# Substitutions in a nanobody against a Cryptosporidium CID domain-containing protein

Target, a CID domain-containing protein from Cryptosporidium: MRDNKGREENYPVVPTDRILRNFKQLSHHNDSISQMASWLSFYRSSGEQLCSLFGEAFVDKSLREEERLAIFYVFHEMVTRAITNDDESRKFFLIGYEQFLLTAAPIISRLTFEQRSPYLQVVRLWQSHQRFPQNVCERLRLLFNSQSGKLI

Starting nanobody, numbered sequentially along the chain: QVQLQESGGGLVQAGDSLRLSCAASGRLFRNSRMGWFRQAPGKEREFVAGITRSDGSTHYADFVKGRFTISRDNVKNTVYLQMNSLKPEDTAVYYCAANELPLSSSSESFFLYWGQGTQVTVSS

Structure prediction before any mutation:
């Protein structure tokens, strides 16, 4: 049964400070990325706030590049956990593009080729597994390679 | 064009050993972390073992640690899964997989390349 007032009292409170702190503690080892994605999926009804937090964490100037890439990998894991034909998943894709991926693009585009390569390979995964439309994946590749993260 | 090809599956008795092989193209082998996944009938595909391209570090799922060993032969561009003390619960299609990301993860979502699979059946 759908809740006609789903944006009011039925959503769990997003623990903003803990999420931002946990992003800084990610490693590329022992499934910490998958565990973080699983935990954040509990809050998927608050997708707008989550995607904003992804953007906030990703632009933090104190991060090393490997930490920044780990945040991107958590987003990827959340994308892959989305169920086809699920409305919350579709909203997460759209909000994730608008609030996270477009925010990340200028930073990614200024990286060296070697540092940028893993981000482009994730876009290839999304395209191959049809997680985003073909034109969105093509636009992301252009943005990540644009040196400014913007298209003319 | 086939980039990953598994072989070595078959029917064995409980307690037996079996070695799976995964031949990879030279470019994919050199650039990838390699791993094995398995899928039993009616179940989701699950991680078994992985090996990095850089230092050869290995990682195993909890349920197979101690019984299975992953290894690589850089001359033959081949990854092996040595499976000892096999149990009926190990019956599954075993898949070789590869990804080019600098990531040590057991999640199948990071693997772009997959073999067709080889059947392992363990009878009691």
């Amino acid at each position: 049964m759908r809740d006609n007032k789903g944006r009011e009292e039925n959503y769990p409170v997003v623990p903003t400070d803990r999420i931002l702190r946990n992003f800084k503690q990610l490693s590329h080892h022992n499934d910490s990325i998958s565990q973080m994605a699983s935990w954040l999926s509990f809050y998927r009804s608050s997708g707008e706030q989550l995607c904003s937090l992804f953007g906030e964490a990703f632009v933090d100037k104190s991060l090393r590049e490997e930490e920044r890439l780990a945040i991107f990998y958590v987003f990827h894991e959340m994308v892959t956990r989305a169920i086809t034909n699920d409305d919350e998943s579709r909203k997460f894709f759209l909000i994730g593009y608008e609030q996270f991926l477009l925010t990340a693009a200028p930073i990614i585009s200024r990286l060296t080729f070697e540092q940028r390569s893993p981000y482009l390979q994730v876009v290839r995964l999304w395209q191959s597994h049809q997680r985003f439309p073909q034109n969105v994946c093509e636009r992301l590749r252009l943005l990540f390679n644009s040196q400014s993260g913007k298209l003319i | 064009q086939v980039q990953l090809q598994e072989s070595g599956g078959g029917l064995v008795q409980a307690g037996d050993s079996l070695r799976l092989s995964c031949a990879a193209s030279g470019r994919l082998f050199r650039n990838s972390r390699m791993g094995w996944f398995r899928q039993a009938p009616g179940k989701e595909r699950e991680f078994v073992a992985g090996i990095t391209r850089s230092d050869g570090s290995t990682h195993y799922a909890d349920f197979v640690k101690g019984r299975f060993t992953i290894s690589r032969d850089n001359v033959k561009n081949t990854v092996y899964l040595q499976m000892n003390s096999l149990k009926p619960e190990d019956t599954a299609v075993y898949y070789c997989a590869a990804n080019e990301l600098p990531l040590s993860s057991s999640s199948e979502s990071f693997f772009l390349y997959w073999g067709q699979g080889t059947q392992v059946t363990v009878s009691s």

The structures and outcomes here all come from prediction, and none has been measured in a binding experiment.

## Trial 1: Glu100Lys

Glu100Lys, in the binder's CDR3, ranks far worse than the starting design. Glu100 only grazes target Gln121 and Arg124, yet with lysine the binder has no reliable pose. Placing a positive charge near Arg124 may contribute.

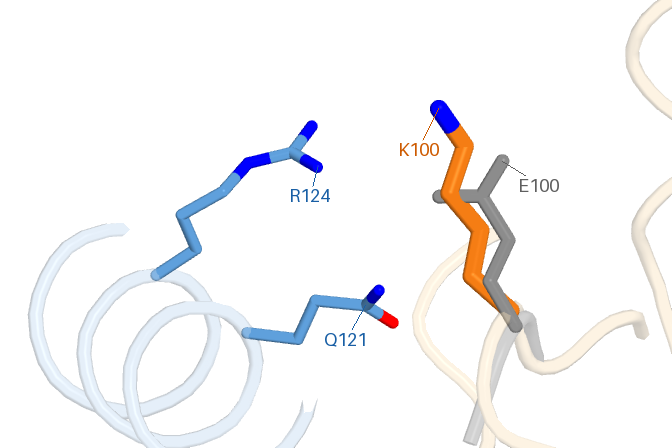
Glu100Lys overlaid on the earlier pose near target Gln121 and Arg124, with the old side chain gray, the new one orange and target residues blue. Dashes in these pictures mark polar contacts in a single prediction; the text counts only contacts that most of the models share.

## Trial 2: Glu100Leu

Glu100Leu is predicted to impair binding severely, and again the placement becomes uncertain. Leucine is uncharged, so repulsion cannot explain both results. Glutamate itself probably matters, through attraction to target Arg124 or by supporting the loop's shape.

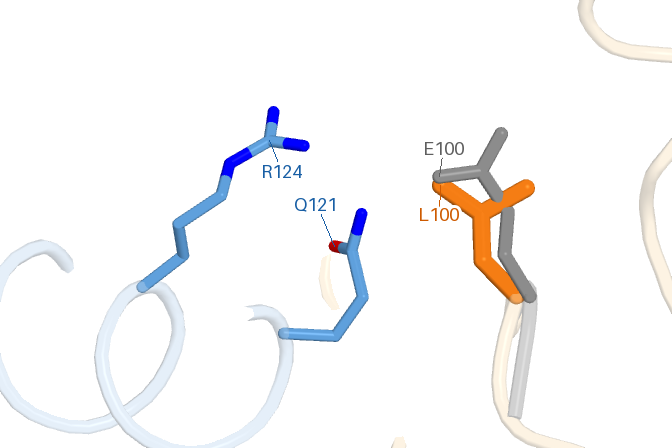
Glu100Leu beside target Gln121 and Arg124.

## Trial 3: Ser105Leu/Phe110Pro

Ser105Leu/Phe110Pro ranks far worse, with no dependable pose. In CDR3, Ser105 has no stable target contact, whereas Phe110 rests against target Tyr73, His76 and Glu77. Proline removes that aromatic ring and constrains the backbone, a plausible cause, although the two substitutions cannot be separated.

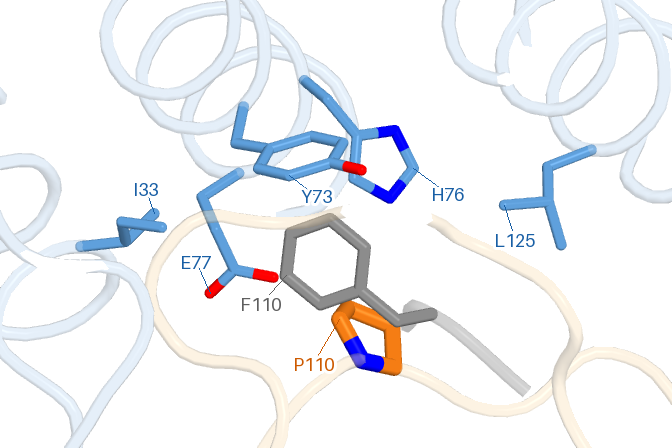
Phe110Pro overlaid on the earlier pose near target Tyr73, His76 and Glu77.

## Trial 4: Phe110Arg/Leu112Phe

Phe110Arg/Leu112Phe is predicted to be strongly deleterious. Originally Phe110 lies against target Tyr73, His76 and Glu77, and Leu112 against target Leu125; afterward the pose is unresolved. The added charge at 110, the extra bulk at 112, or both may disturb this packing.

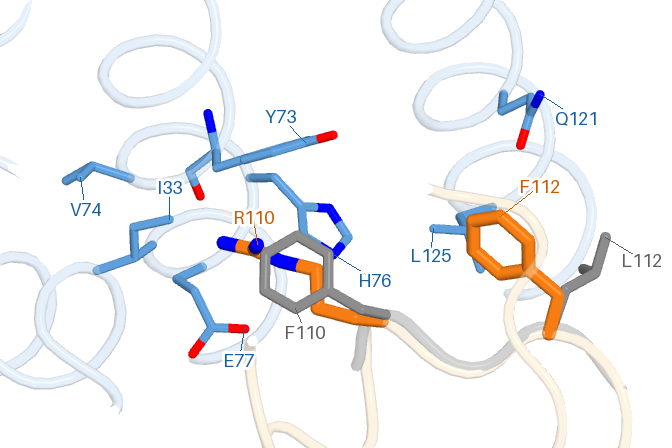
Phe110Arg/Leu112Phe overlaid on the earlier pose near target Tyr73, His76, Glu77 and Leu125.

## Trial 5: His59Trp/Ser104Thr

His59Trp/Ser104Thr ranks better and becomes the running best. In CDR2, His59 brushes target Asn30, while Trp59 holds no lasting contact. In CDR3, Ser104 only skims target His28, His29 and Asn30, but Thr104 forms a backbone-to-backbone hydrogen bond with His28. Threonine's branched side chain may steady the loop for this bond, though this trial alone cannot assign the credit.

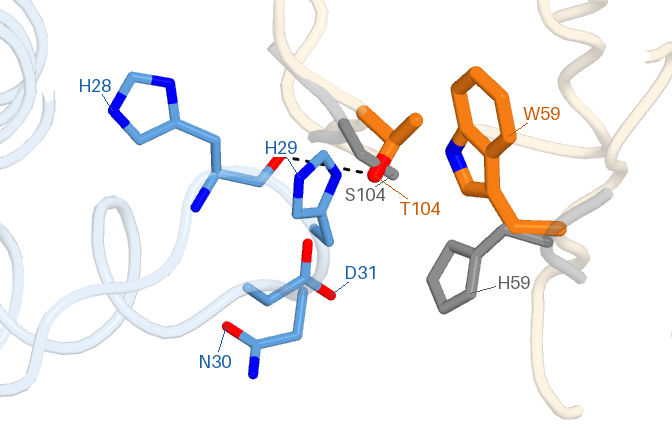
His59Trp/Ser104Thr with target His28, His29, Asn30 and Asp31.

## Trial 6: Phe110Ser

Phe110Ser is predicted to bind far worse than the running best. The packing against target Tyr73, His76 and Glu77 gives way to an uncertain pose. As a lone substitution, it suggests that the ring is an anchor that a small polar side chain cannot replace.

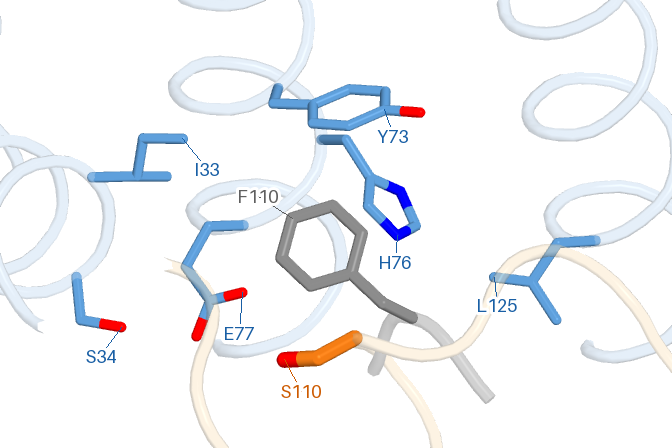
Phe110Ser near target Tyr73, His76 and Glu77.

## Trial 7: Asn99Leu

Asn99Leu is predicted to improve binding, and it joins Trp59 and Thr104 in the running best. Neither side chain at this CDR3 position keeps in contact with the target, so contacts do not explain the gain. Leucine might support the loop from within the nanobody.

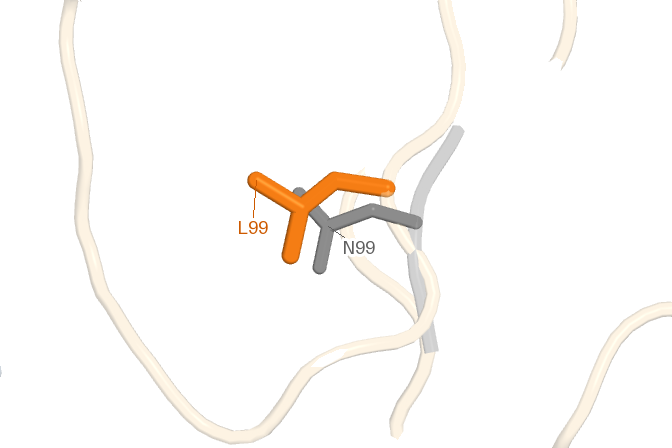
Asn99Leu, with no target residue close enough to be drawn.

## Trial 8: Leu103Ile/Phe110Trp

Leu103Ile/Phe110Trp ranks far below the running best. Leu103, in CDR3, touches target His28 and Tyr73, while isoleucine keeps only Tyr73. Trp110 retains the phenylalanine's partners and adds a hydrogen bond to target Glu77. However, binder Leu101 loses target Tyr73 and Val122, and binder Pro102 loses its packing on target Pro118. The new bond apparently does not repay the lost packing, whichever substitution causes it.

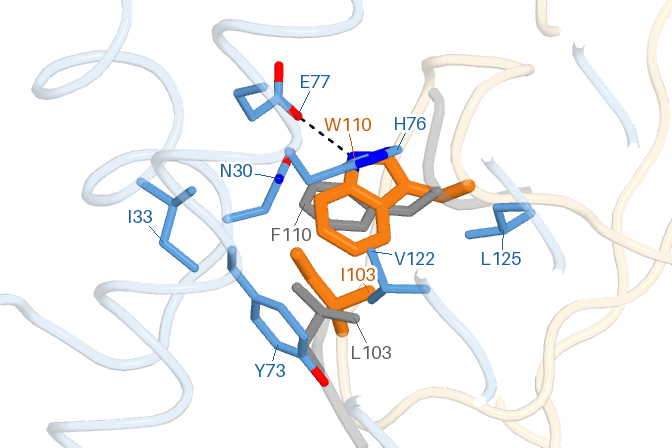
Leu103Ile/Phe110Trp near target Tyr73, His76, Glu77 and Val122.

## Trial 9: Leu112Tyr

Leu112Tyr is predicted to impair binding greatly. In the running best, Leu112 sits against target Arg124 and Leu125. Tyrosine keeps Leu125 and reaches Thr80 and His129 instead of Arg124, while binder Ser109 loses a hydrogen bond and its packing with target His76. The larger ring seems to gain its contacts at a neighbor's expense.

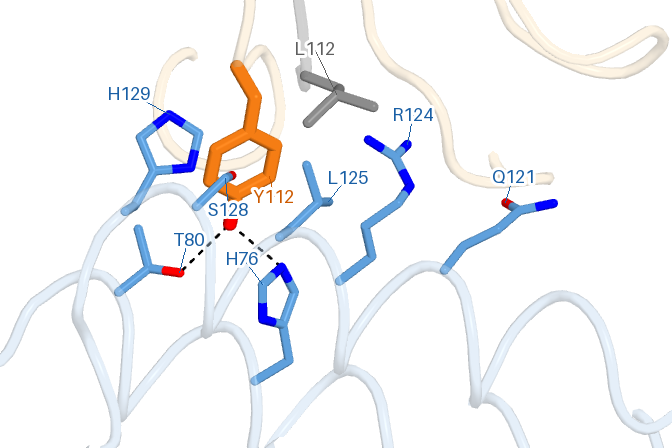
Leu112Tyr among target His76, Thr80, Arg124, Leu125 and His129.

## Trial 10: Phe29Met/Ser106Asp

Phe29Met/Ser106Asp ranks far worse and leaves the placement in doubt. Phe29, in CDR1, has only slight contact with target Gln121, whereas Ser106, in CDR3, hydrogen-bonds to target Asp31 through backbone and side chain. Aspartate would set one negative charge against another, though Met29 may also contribute.

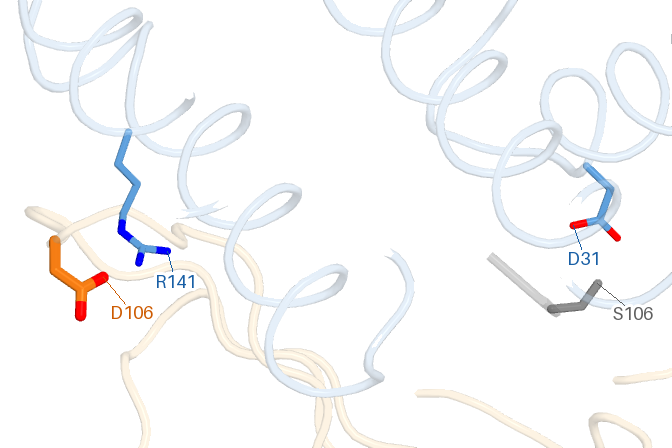
Ser106Asp overlaid on the earlier pose near target Asp31 and Arg141.

## Trial 11: Ser107Asp

Ser107Asp is predicted to be highly deleterious. Ser107, in CDR3, hydrogen-bonds to target Glu77, and with aspartate no convincing pose remains. Exchanging a hydroxyl donor for a carboxylate probably both breaks the bond and repels the glutamate.

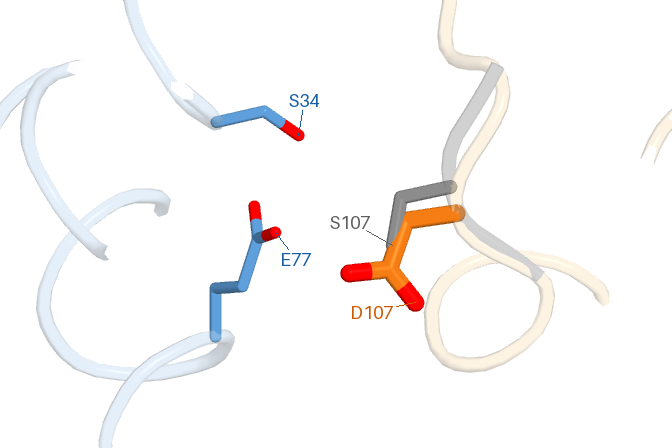
Ser107Asp beside target Ser34 and Glu77.

## Trial 12: Leu103Pro/Leu112Ala

Leu103Pro/Leu112Ala is predicted to bind much worse, without a settled pose. Leu103 packs against target His28 and Tyr73, and Leu112 against target Arg124 and Leu125. Both replacements reduce nonpolar surface, and proline also restricts the backbone; their separate shares are unknown.

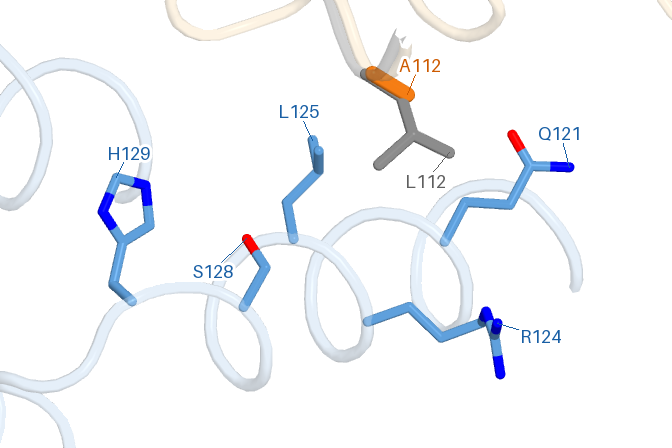
Leu112Ala near target Gln121, Arg124 and Leu125.

## Trial 13: Thr104Ser

Thr104Ser, which restores the starting residue, ranks far worse. The backbone bond to target His28 dwindles to glancing contact with His28 and Asn30, and binder Ser109 loses a hydrogen bond and its packing with target His76. This isolates threonine's value in the running best: its extra methyl group seems to organize the loop beyond its own position. The contribution of Trp59 remains unknown.

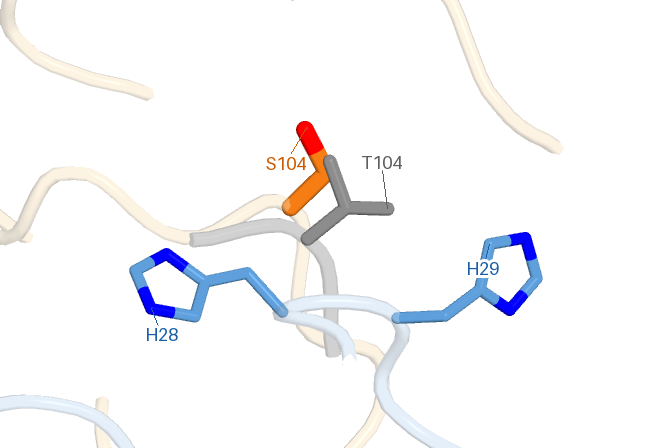
Thr104Ser beside target His28 and His29.

## Trial 14: Phe110Leu

Phe110Leu is predicted to impair binding sharply. Leucine contacts target Ile33 and Tyr73, giving up His76 and Glu77, and the pose shifts. Binder Leu101 leaves target Pro118, Gln121 and Val122 for Leu69 and Ala70, while binder Pro102 meets target Glu66. Hydrophobicity alone appears insufficient at 110, where the flat ring may fix the loop's position.

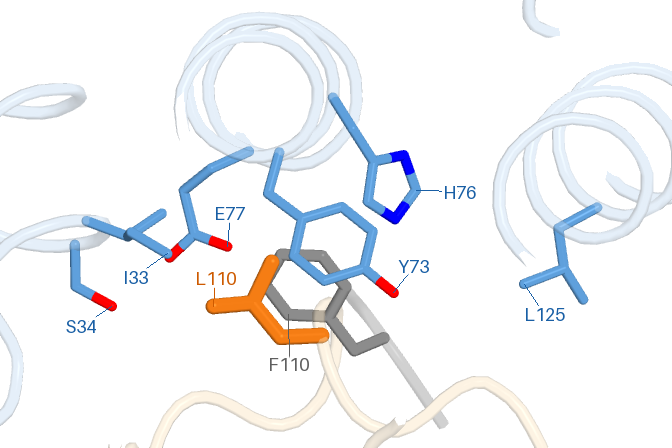
Phe110Leu near target Ile33, Tyr73, His76 and Glu77.

## Trial 15: Ser106Ala/Ser109Gly

Ser106Ala/Ser109Gly ranks far worse, and no trustworthy pose emerges. Ser106 hydrogen-bonds to target Asp31, and Ser109 to target His76 and Glu77. Removing both hydroxyls eliminates their side-chain bonds, and glycine may loosen the loop, but neither substitution is tested alone.

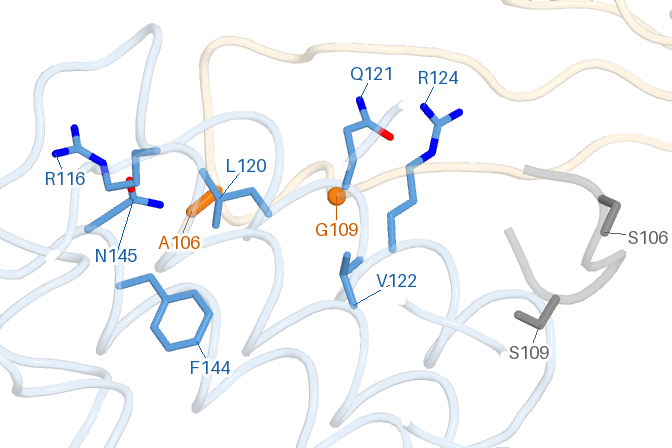
Ser106Ala/Ser109Gly overlaid on the earlier pose, with target Arg116, Leu120, Gln121 and Arg124 among the residues drawn.

## Trial 16: Leu103Ile/Phe110Tyr

Leu103Ile/Phe110Tyr is predicted to bind far worse. Ile103 again keeps target Tyr73 but loses His28. Tyr110 preserves the ring's packing and adds hydrogen bonds to target Glu77 and the Tyr73 backbone, while binder Ser107 and Ser109 both lose their bonds to Glu77. Tyrosine may compete with the serines, but Ile103 is shared with trial 8 and could account for both outcomes.

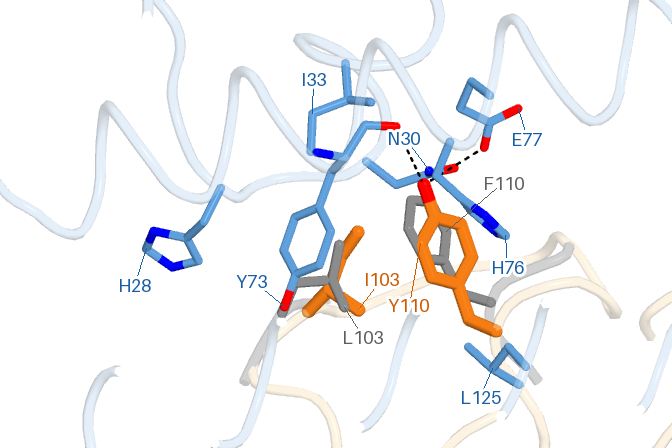
Leu103Ile/Phe110Tyr near target His28, Tyr73, His76 and Glu77.

## Trial 17: Ser105Asn/Ser109Phe

Ser105Asn/Ser109Phe ranks far worse, with the binder's position undetermined. Ser105 lightly touches target Asp31 and Ser34, while Ser109 fits against target His76 and hydrogen-bonds to it and Glu77. Phenylalanine, like glycine, lacks the hydroxyl, which may explain the loss, although Asn105 cannot be excluded.

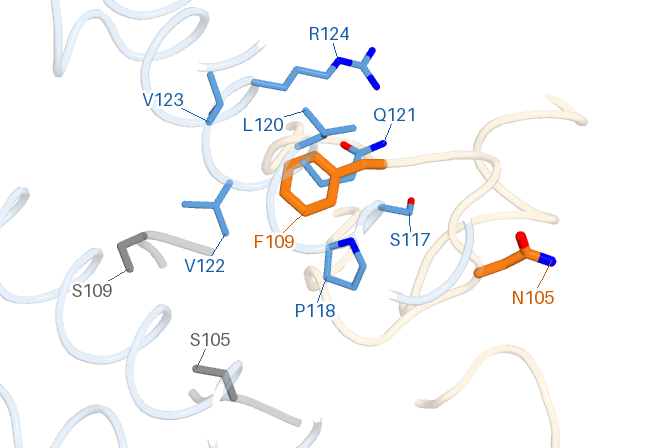
Ser105Asn/Ser109Phe overlaid on the earlier pose, with target Pro118, Gln121, Val122 and Arg124 among the residues drawn.

## The final design

The best design overall carries His59Trp/Asn99Leu/Ser104Thr. It ranks far better than the start, and its predicted interface is of moderate confidence.

Final sequence: QVQLQESGGGLVQAGDSLRLSCAASGRLFRNSRMGWFRQAPGKEREFVAGITRSDGSTWYADFVKGRFTISRDNVKNTVYLQMNSLKPEDTAVYYCAALELPLTSSSESFFLYWGQGTQVTVSS

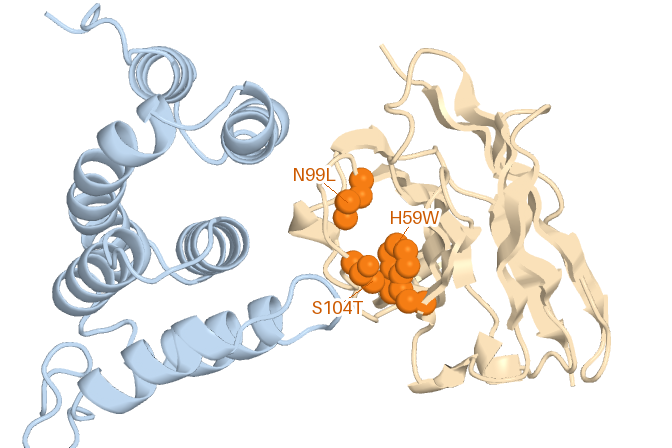
The final complex, with the target pale blue, the binder pale orange and the side chains that differ from the start as orange spheres.

## What this target wants from a binder

The predictions favor an interface carried by CDR3, with closely fitted nonpolar side chains on the target's helices. Binder Leu101 packs against Tyr73, Pro118, Gln121 and Val122, Pro102 against Pro118, Leu103 against Tyr73 and the loop residue His28, and Leu112 against Arg124 and Leu125. Phenylalanine is the preferred residue at 110, facing Tyr73, His76 and Glu77.

Around this packing, the predictions favor neutral hydrogen-bonding groups. The backbones of binder Pro102 and Thr104 engage target His28, with threonine preferred over serine at 104. Binder Ser106 pairs with Asp31, Ser107 with Glu77, Ser109 with His76 and Glu77, and Tyr113 with Arg124. Glu100 and Leu99 are also favored, despite little or no direct contact.

The predictions argue against negative charge facing target Asp31 or Glu77, lysine or leucine at binder position 100, serine or leucine at 110, and tyrosine at 112. Evidence on binder positions 29, 59, 103, 105, 106 and 109 is less certain, since each changes only in combination. New contacts that come with the loss of existing packing or serine hydrogen bonds are consistently disfavored.